The target is a DUF2442 domain-containing protein from a Bacteroidota bacterium.

Target sequence: MNKIINISLQEPFKILCYFNNGEQRILDLKQALNPEQKYTKKVFDQKVFNQAKIGSFGEIFWEGIAEMKDLNGNVIPCEYDICPDFAYLNSKPI

Starting nanobody, numbered sequentially along the chain: QVQLVESGGGLVQVGGSLRLSCVVSGSGNLSFIIGWYRQAPGKRREMVADIYYDGTIEYAGSVKGRFTISRDNAKKTSYLQMNNVKPEDTGVYYCRLWWQRSYWGQGTQVTVSS

Predicted structure:
Amino acid sequence: MNKIINISLQEPFKILCYFNNGEQRILDLKQALNPEQKYTKKVFDQKVFNQAKIGSFGEIFWEGIAEMKDLNGNVIPCEYDICPDFAYLNSKPI
Amino acid sequence: QVQLVESGGGLVQVGGSLRLSCVVSGSGNLSFIIGWYRQAPGKRREMVADIYYDGTIEYAGSVKGRFTISRDNAKKTSYLQMNNVKPEDTGVYYCRLWWQRSYWGQGTQVTVSS
């Protein structure tokens, strides 16, 4: 399982990903993601994009921009994330 | 659209067993990462078990040897068999389908009582 251990954000909407296998790869979000999708499009706001974090499962994520339902059916905020294996397969080596 | 619906939660006695199910509907694909996560009151959501896209399975150390994750691709269903449950297993259990992004179910409550 690939894991991202560090990131460096680049304009426009690119992420230099450092993987646990020692590789460095550029993930271009405009090419890898569909910006017309409801929650995905929010990541293409520069202020939102700049808040990218690395999660405990080796993912890239943004807090509070997606939504889910709780047990009672209430809509609550949740993270929007990118799977590290998806990021690896959809990035280019530097 | 992708939807995940968990079922099978409830009250279970310490040392007992319970089986959780997660049905994936819509364009979801169990060939991606399918897993189970849990959240106890006042704690963050933690991984319980994942089946990775290559079929490799990972368990949290606290459940290894007691819980078993499986999937039935024909039924688009993932299962979590919980054996020898402990009070610390109490929480809301969520299934997760993960590839580009995560999709989560609404959760199912598991309560372990003595």
């Amino acid at each position: 399982m690939n894991k991202i251990i560090n990131i460096s954000l680049q304009e426009p909407f690119k992420i230099l990903c450092y993987f646990n296998n020692g590789e460095q790869r550029i993930l271009d979000l405009k090419q890898a993601l569909n910006p017309e999708q409801k929650y995905t499009k929010k990541v293409f706001d520069q202020k939102v994009f700049n808040q990218a974090k690395i999660g405990s499962f080796g993912e890239i994520f943004w807090e509070g921009i997606a939504e889910m339902k709780d047990l009672n059916g209430n809509v609550i905020p949740c993270e929007y994330d990118i799977c590290p294996d998806f990021a690896y397969l959809n990035s280019k080596p530097i | 659209q992708v939807q995940l619906v968990e079922s099978g939660g409830g009250l279970v006695q310490v040392g007992g067993s319970l089986r959780l199910s997660c049905v994936v509907s819509g364009s979801g694909n169990l060939s991606f990462i399918i897993g189970w996560y849990r959240q106890a009151p006042g704690k963050r959501r933690e991984m319980v078990a994942d089946i990775y896209y290559d079929g490799t399975i990972e368990y949290a150390g606290s459940v290894k040897g007691r819980f078993t994750i499986s999937r039935d691709n024909a039924k688009k269903t993932s299962y979590l068999q919980m054996n020898n449950v402990k009070p610390e297993d109490t929480g809301v259990y969520y299934c997760r389908l993960w590839w580009q992004r995560s999709y989560w179910g609404q959760g199912t409550q598991v309560t372990v009582s003595s």

All structures and effects described here come from computational prediction, and none has been measured.

## Variant 1: W98->T

W98->T, in the nanobody's CDR3, is predicted to bind more weakly than the starting design, which is the initial reference. The tryptophan lies against target F57, E59, D81, C83 and P84, whereas threonine reaches only C83. New contacts from binder T56 and E58 to target M1 apparently cannot make up for the broad ring.

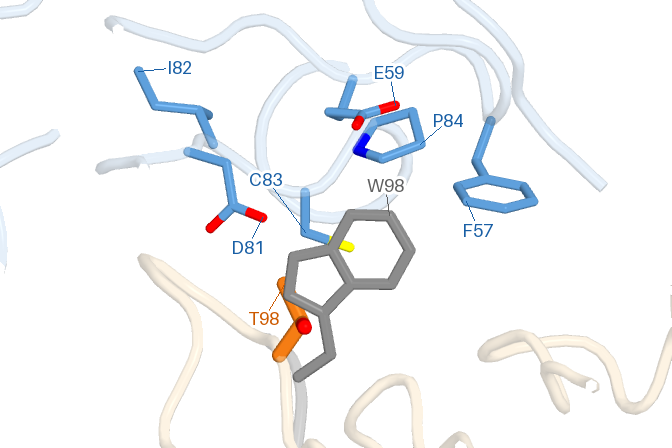
W98->T beside target F57, E59, D81, C83 and P84, with the old side chain gray, the new one orange and target residues blue. Dashes in these pictures mark polar contacts in a single prediction; only those that persist from model to model count as bonds in the text.

## Variant 2: S31->K/I34->M

The CDR1 pair S31->K/I34->M is expected to enhance affinity and becomes the reference. Neither original residue touches the target consistently. Afterward, K31 just grazes target L89 and M34 still has no lasting partner, so direct contacts do little to explain the gain, and neither substitution can be credited alone.

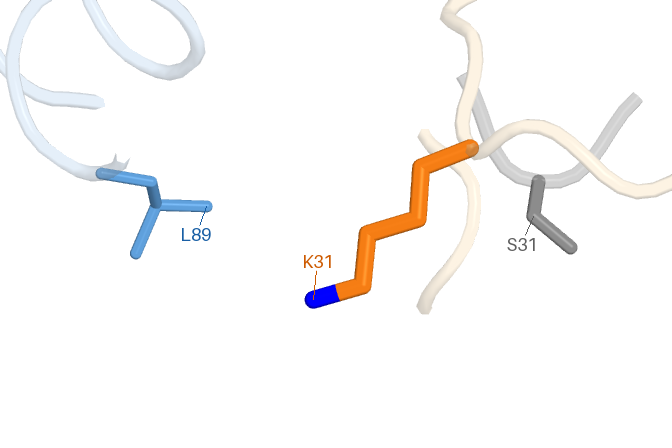
S31->K near target L89, with the old binder laid onto the new pose.

## Variant 3: K31->R

K31->R leaves predicted affinity essentially unchanged, and K31 stays. Arginine rests more fully against target L89 than lysine does while keeping the positive charge. The extra contact at this CDR1 position seems to be worth little.

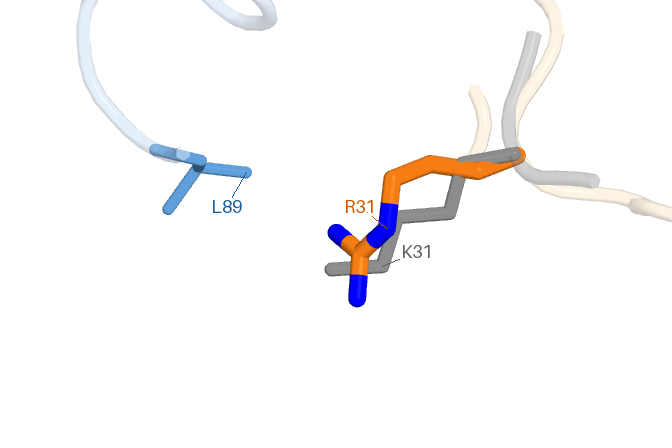
K31->R near target L89.

## Variant 4: Q100->I

In CDR3, Q100->I is predicted to destabilize the complex severely. The reference glutamine sits against target L33 and F86 and hydrogen-bonds to target Q37, T40 and Y80. With isoleucine, the nanobody cannot be placed reliably. A branched, wholly nonpolar side chain may fit poorly where hydrophobic and polar groups lie so close together.

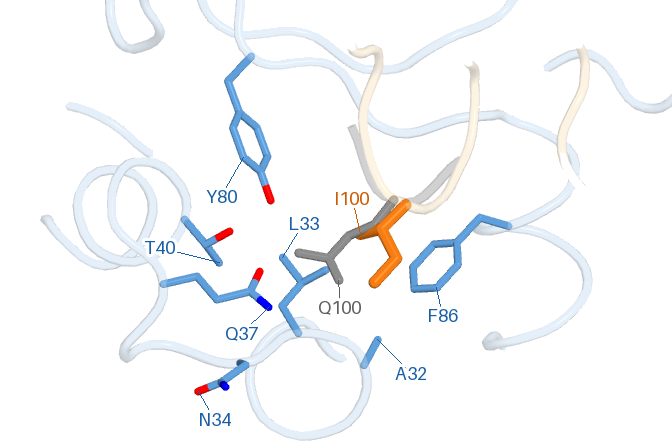
Q100->I among target L33, Q37, T40, Y80 and F86.

## Variant 5: I33->T/R96->L

Combining I33->T in CDR1 with R96->L in CDR3 is expected to reduce affinity. Binder residue 33 trades glancing contact with target M1 and C83 for an equally faint one with D85. Leucine cannot maintain the salt bridge from R96 to target D81, a plausible cost, though the substitutions are not separated.

The framework also loses its hold on target M68 and L71. Meanwhile, binder Y53 gains contact with target D85 and L89, and binder W98 with target F57.

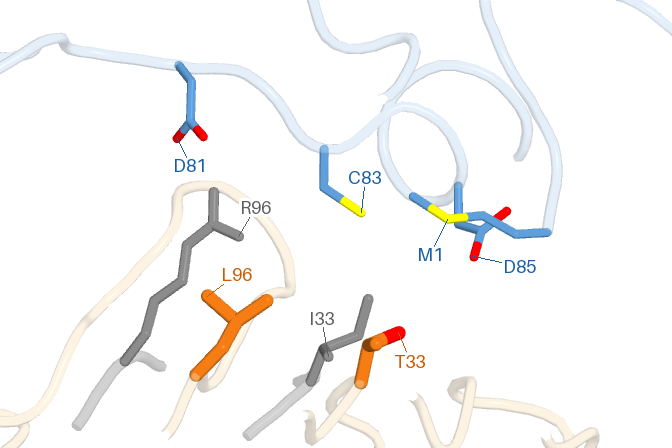
I33->T/R96->L with target M1, D81, C83 and D85.

## Variant 6: W98->Y

With W98->Y, the nanobody is predicted to bind much more weakly. In the current reference, the tryptophan spans target M1, E59 and D81 through P84, and hydrogen-bonds to the D81 backbone. Tyrosine retains D81, I82 and C83 but loses the outer contacts and the bond. Aromatic character alone seems insufficient: the site probably relies on the indole's breadth and its NH donor.

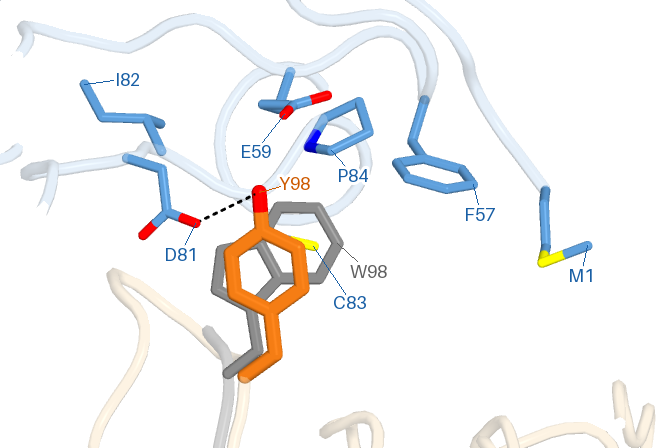
W98->Y against target M1, E59 and D81 through P84.

## Variant 7: R96->S

R96->S is expected to reduce affinity sharply. Serine is too short and lacks the charge to replace arginine's salt bridge with target D81, and the variant has no dependable binding pose. Because this substitution is made alone, it supports the idea that the charge pair helps anchor CDR3.

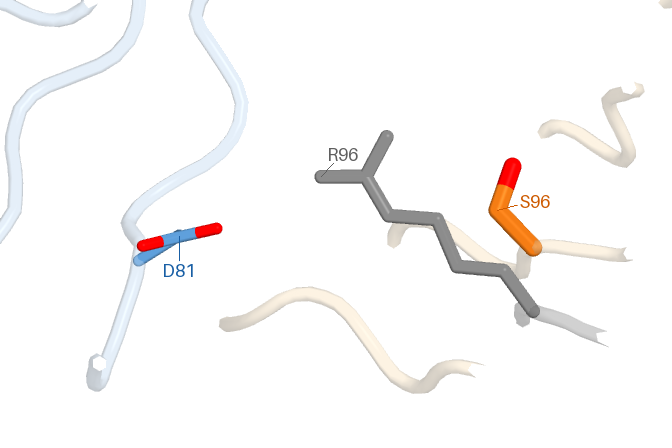
R96->S opposite target D81.

## Variant 8: Y52->V/R101->P

The prediction for Y52->V/R101->P is a less stable complex. In CDR2, valine only brushes the target M1 that tyrosine lies against. In CDR3, proline keeps arginine's contact with target Y80 but loses Y39.

Binder W98 also loses target D81 and I82, including its backbone hydrogen bond, although it picks up F57 and binder I33 settles against target M1. Proline's rigid backbone may disturb the loop, but either substitution could contribute.

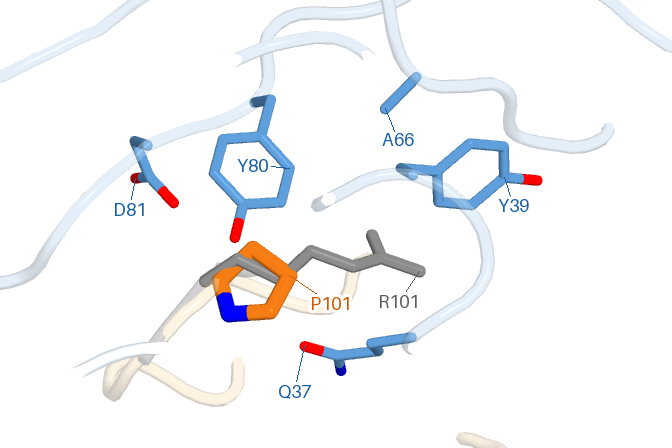
R101->P near target Q37, Y39, Y80 and D81.

## Variant 9: R101->S/S102->E

R101->S/S102->E is predicted to destabilize the complex greatly. In the reference, R101 lies on target Y39 and Y80, while S102 hydrogen-bonds to target D81 through both backbone and side chain. The variant's placement is too uncertain to assign new contacts. Serine offers the tyrosines little surface, and glutamate would bring a negative charge next to D81, so both CDR3 changes are plausible liabilities.

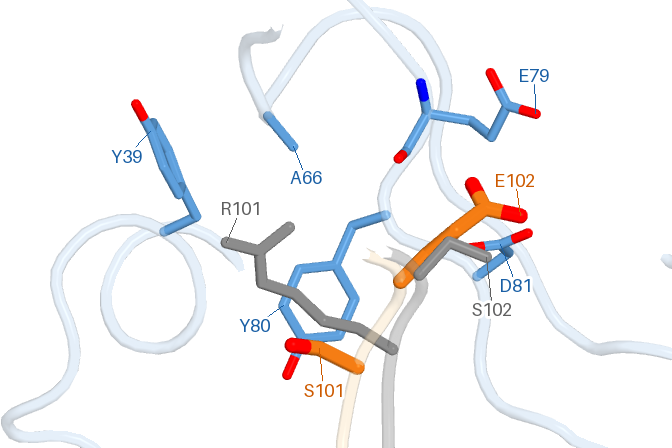
R101->S/S102->E laid onto the earlier design's pose, with target Y39, E79, Y80 and D81.

## Variant 10: Q100->E

Q100->E is predicted to bind more tightly, and this variant takes over as the reference. Glutamate preserves the packing against target L33 and F86 but loses glutamine's hydrogen bonds to target Q37, T40 and Y80. The contacts therefore do not explain the gain. They do suggest that those bonds are dispensable, and that isoleucine's poor result reflects shape or polarity more than their loss.

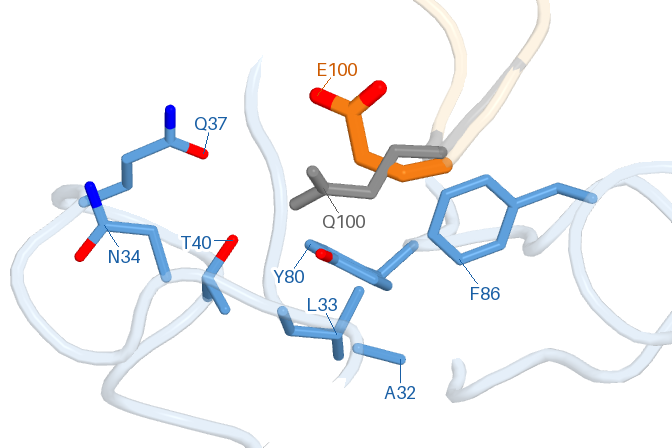
Q100->E among target L33, Q37, T40, Y80 and F86.

## Variant 11: W98->S/E100->D

A large drop in affinity is expected for W98->S/E100->D. Serine gives up the tryptophan's wide footprint and hydrogen bond, leaving only slight contact with target D81 and C83. The shorter aspartate keeps target F86, loses L33 and forms a backbone hydrogen bond to Y80.

Binder I33, M47 and T56 newly meet target C83, F57 and M1, respectively. The earlier substitutions at 98 make the missing tryptophan the likelier cause, although this pair cannot establish that.

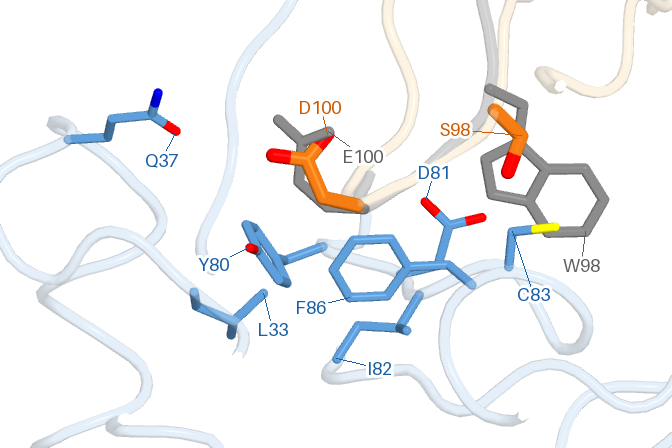
W98->S/E100->D with target L33, Y80, D81, C83 and F86.

## Variant 12: S102->Y

On its own, S102->Y is predicted to weaken binding drastically. The serine's hydrogen bonds hold this end of CDR3 close to target D81, and with tyrosine no reliable pose emerges. Tyrosine also carries a hydroxyl, but at the far end of a bulky ring that probably cannot fit at such short range.

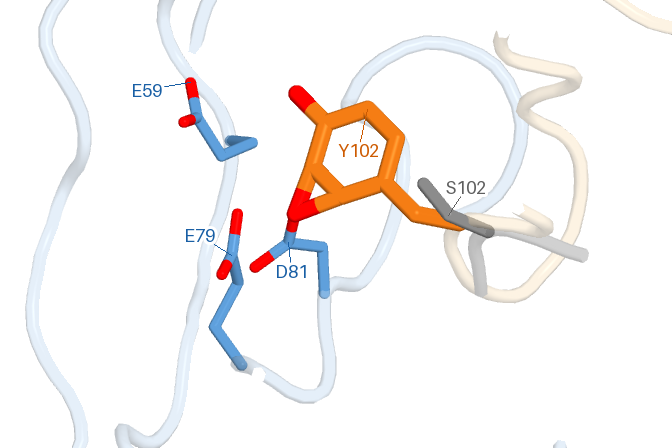
S102->Y near target E59, E79 and D81.

## Variant 13: W98->D/S102->R

W98->D/S102->R is predicted to make the complex far less stable. The pair removes both the indole and the serine hydroxyl that bond to target D81, and the resulting interface cannot be modelled with confidence. Aspartate would face acidic target E59 and D81. Arginine could complement them in charge but may be too large for position 102; the separate effects remain unknown.

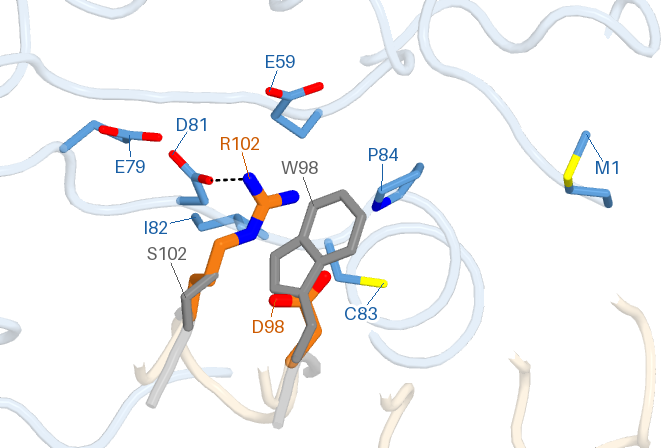
W98->D/S102->R with target M1, E59, E79 and D81 through P84.

## Variant 14: R101->Y

R101->Y is expected to enhance affinity and is carried forward as the reference. Both side chains lie against target Y39 and Y80, so the partners stay the same. A flat, relatively rigid ring plausibly fits these aromatic neighbors better than a flexible, charged chain does.

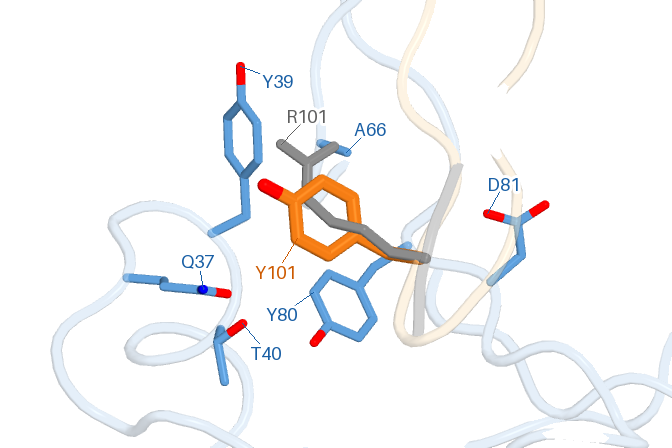
R101->Y beside target Q37, Y39 and Y80.

## Variant 15: I33->N/E100->D

Together, I33->N/E100->D are predicted to stabilize the complex, giving a new reference. In CDR1, isoleucine's contact with target M1 gives way to a hydrogen bond from asparagine to target D85, a natural pairing of amide and carboxylate. Aspartate at 100 keeps target F86 but no longer reaches L33, and binder Y53 gains contact with target L89.

The new bond may contribute, but neither substitution is tested alone. D100 is at least compatible with a favorable prediction when W98 is present.

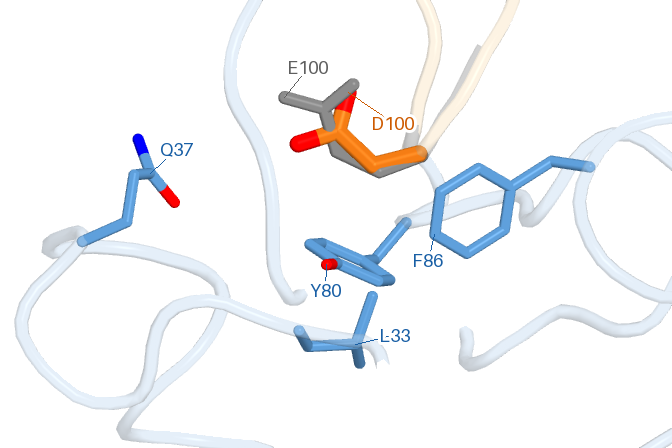
E100->D near target L33, Q37, Y80 and F86.

## Variant 16: Y101->R

The reversion Y101->R is predicted to bind much more weakly. Arginine still contacts target Y39 and Y80, but it loses the packing and hydrogen bond that tyrosine makes with target Q37 in this reference. Farther away, framework Q39 leaves target L71, and framework R45 loses its bond to the target K69 backbone. The tyrosine may therefore help seat the whole nanobody, beyond its local fit.

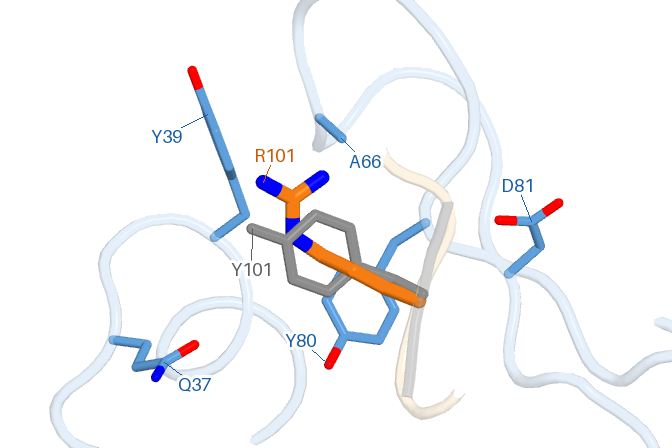
Y101->R beside target Q37, Y39 and Y80.

## Variant 17: Y101->N/S102->N

For Y101->N/S102->N, affinity is expected to fall steeply, and no trustworthy pose remains. The pair removes the ring lying against target Q37, Y39 and Y80 along with the hydroxyl bonded to target D81. Asparagine can form hydrogen bonds, but it may offer too little surface at 101 and the wrong geometry at 102.

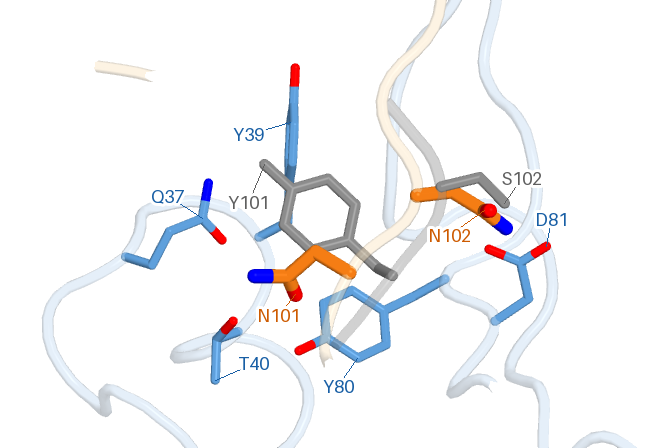
Y101->N/S102->N laid onto the earlier design's pose, with target Q37, Y39, Y80 and D81.

## Variant 18: W98->S

W98->S alone is predicted to destabilize the complex strongly. Serine merely skims target D81 and C83, and the nanobody shifts. Binder Y101 loses its bond to target Q37, and the framework loses its L71 contact and its bond to the target K69 backbone.

In the shifted pose, binder M47 meets target F57, binder D54 bonds to the target M1 backbone, and binder E58 forms a salt bridge with target K3. These gains do not compensate. Since the reference already carries D100, this result isolates the cost of removing the tryptophan.

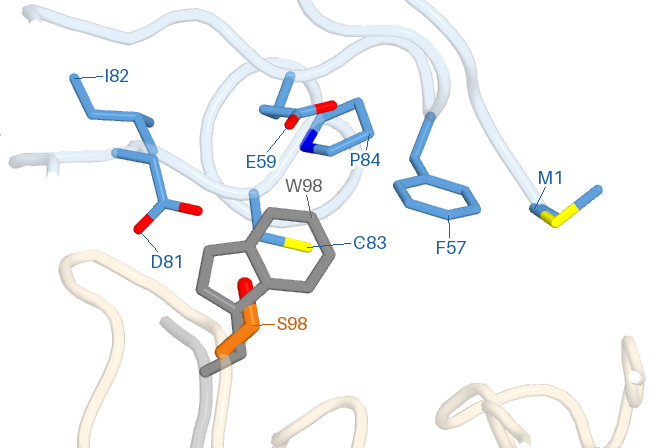
W98->S with target M1, F57, E59 and D81 through P84.

## Variant 19: Y52->W

Y52->W is expected to reduce affinity, so Y52 stays. Both rings rest against target M1, and the larger one finds no additional partner. The contacts leave the decline unexplained, but extra bulk at this CDR2 position brings no predicted benefit.

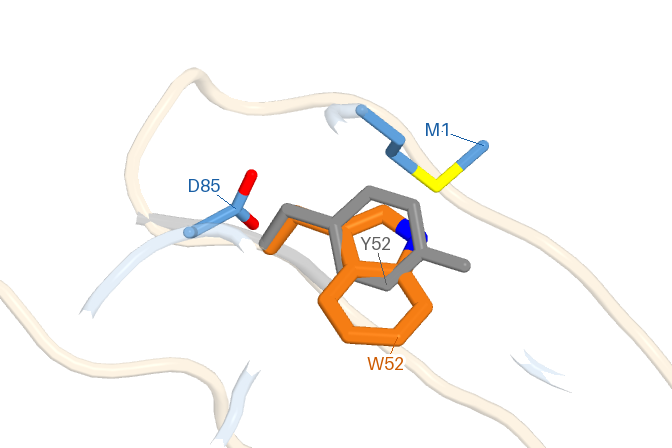
Y52->W near target M1 and D85.

## The best design and what the target favors

The best design is variant 15, which carries S31->K/I33->N/I34->M/Q100->D/R101->Y relative to the start. It is predicted to bind much more tightly than the starting nanobody, with a confidently modelled interface.

Final sequence: QVQLVESGGGLVQVGGSLRLSCVVSGSGNLKFNMGWYRQAPGKRREMVADIYYDGTIEYAGSVKGRFTISRDNAKKTSYLQMNNVKPEDTGVYYCRLWWDYSYWGQGTQVTVSS

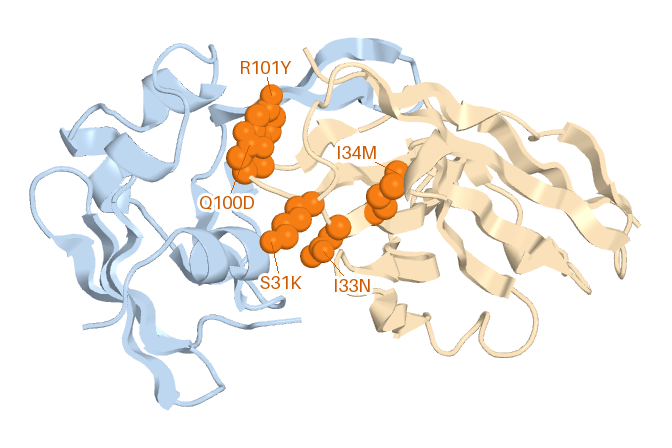
The final complex, with the target pale blue, the binder pale orange and side chains that differ from the start shown as orange spheres.

The predictions favor an interface built on CDR3 running along target Y80 to F86, with D81 at its center. Binder R96 supplies a positive charge for D81, S102 a small hydroxyl close to it, and W98 a broad indole that covers the neighboring surface and bonds to its backbone. Binder W99, never varied, pairs backbone to backbone with target C83 and lies against D85, F86 and L89.

At binder position 100, the predictions favor an acidic side chain beside target F86: glutamate on its own evidence, and aspartate in combination with N33. At 101 they favor tyrosine against target Q37, Y39 and Y80. Around this core, binder N33 bonds to target D85, Y52 covers target M1, and Y53 meets target D85 and L89. The framework adds contacts with target M68, K69 and L71, though its residues are untested.

The changes to avoid, on these predictions, are shrinking W98 even to tyrosine, removing the charge at 96, enlarging S102, placing isoleucine at 100, returning to arginine at 101 and using tryptophan at 52. New peripheral contacts do not rescue any variant that gives up R96 or W98.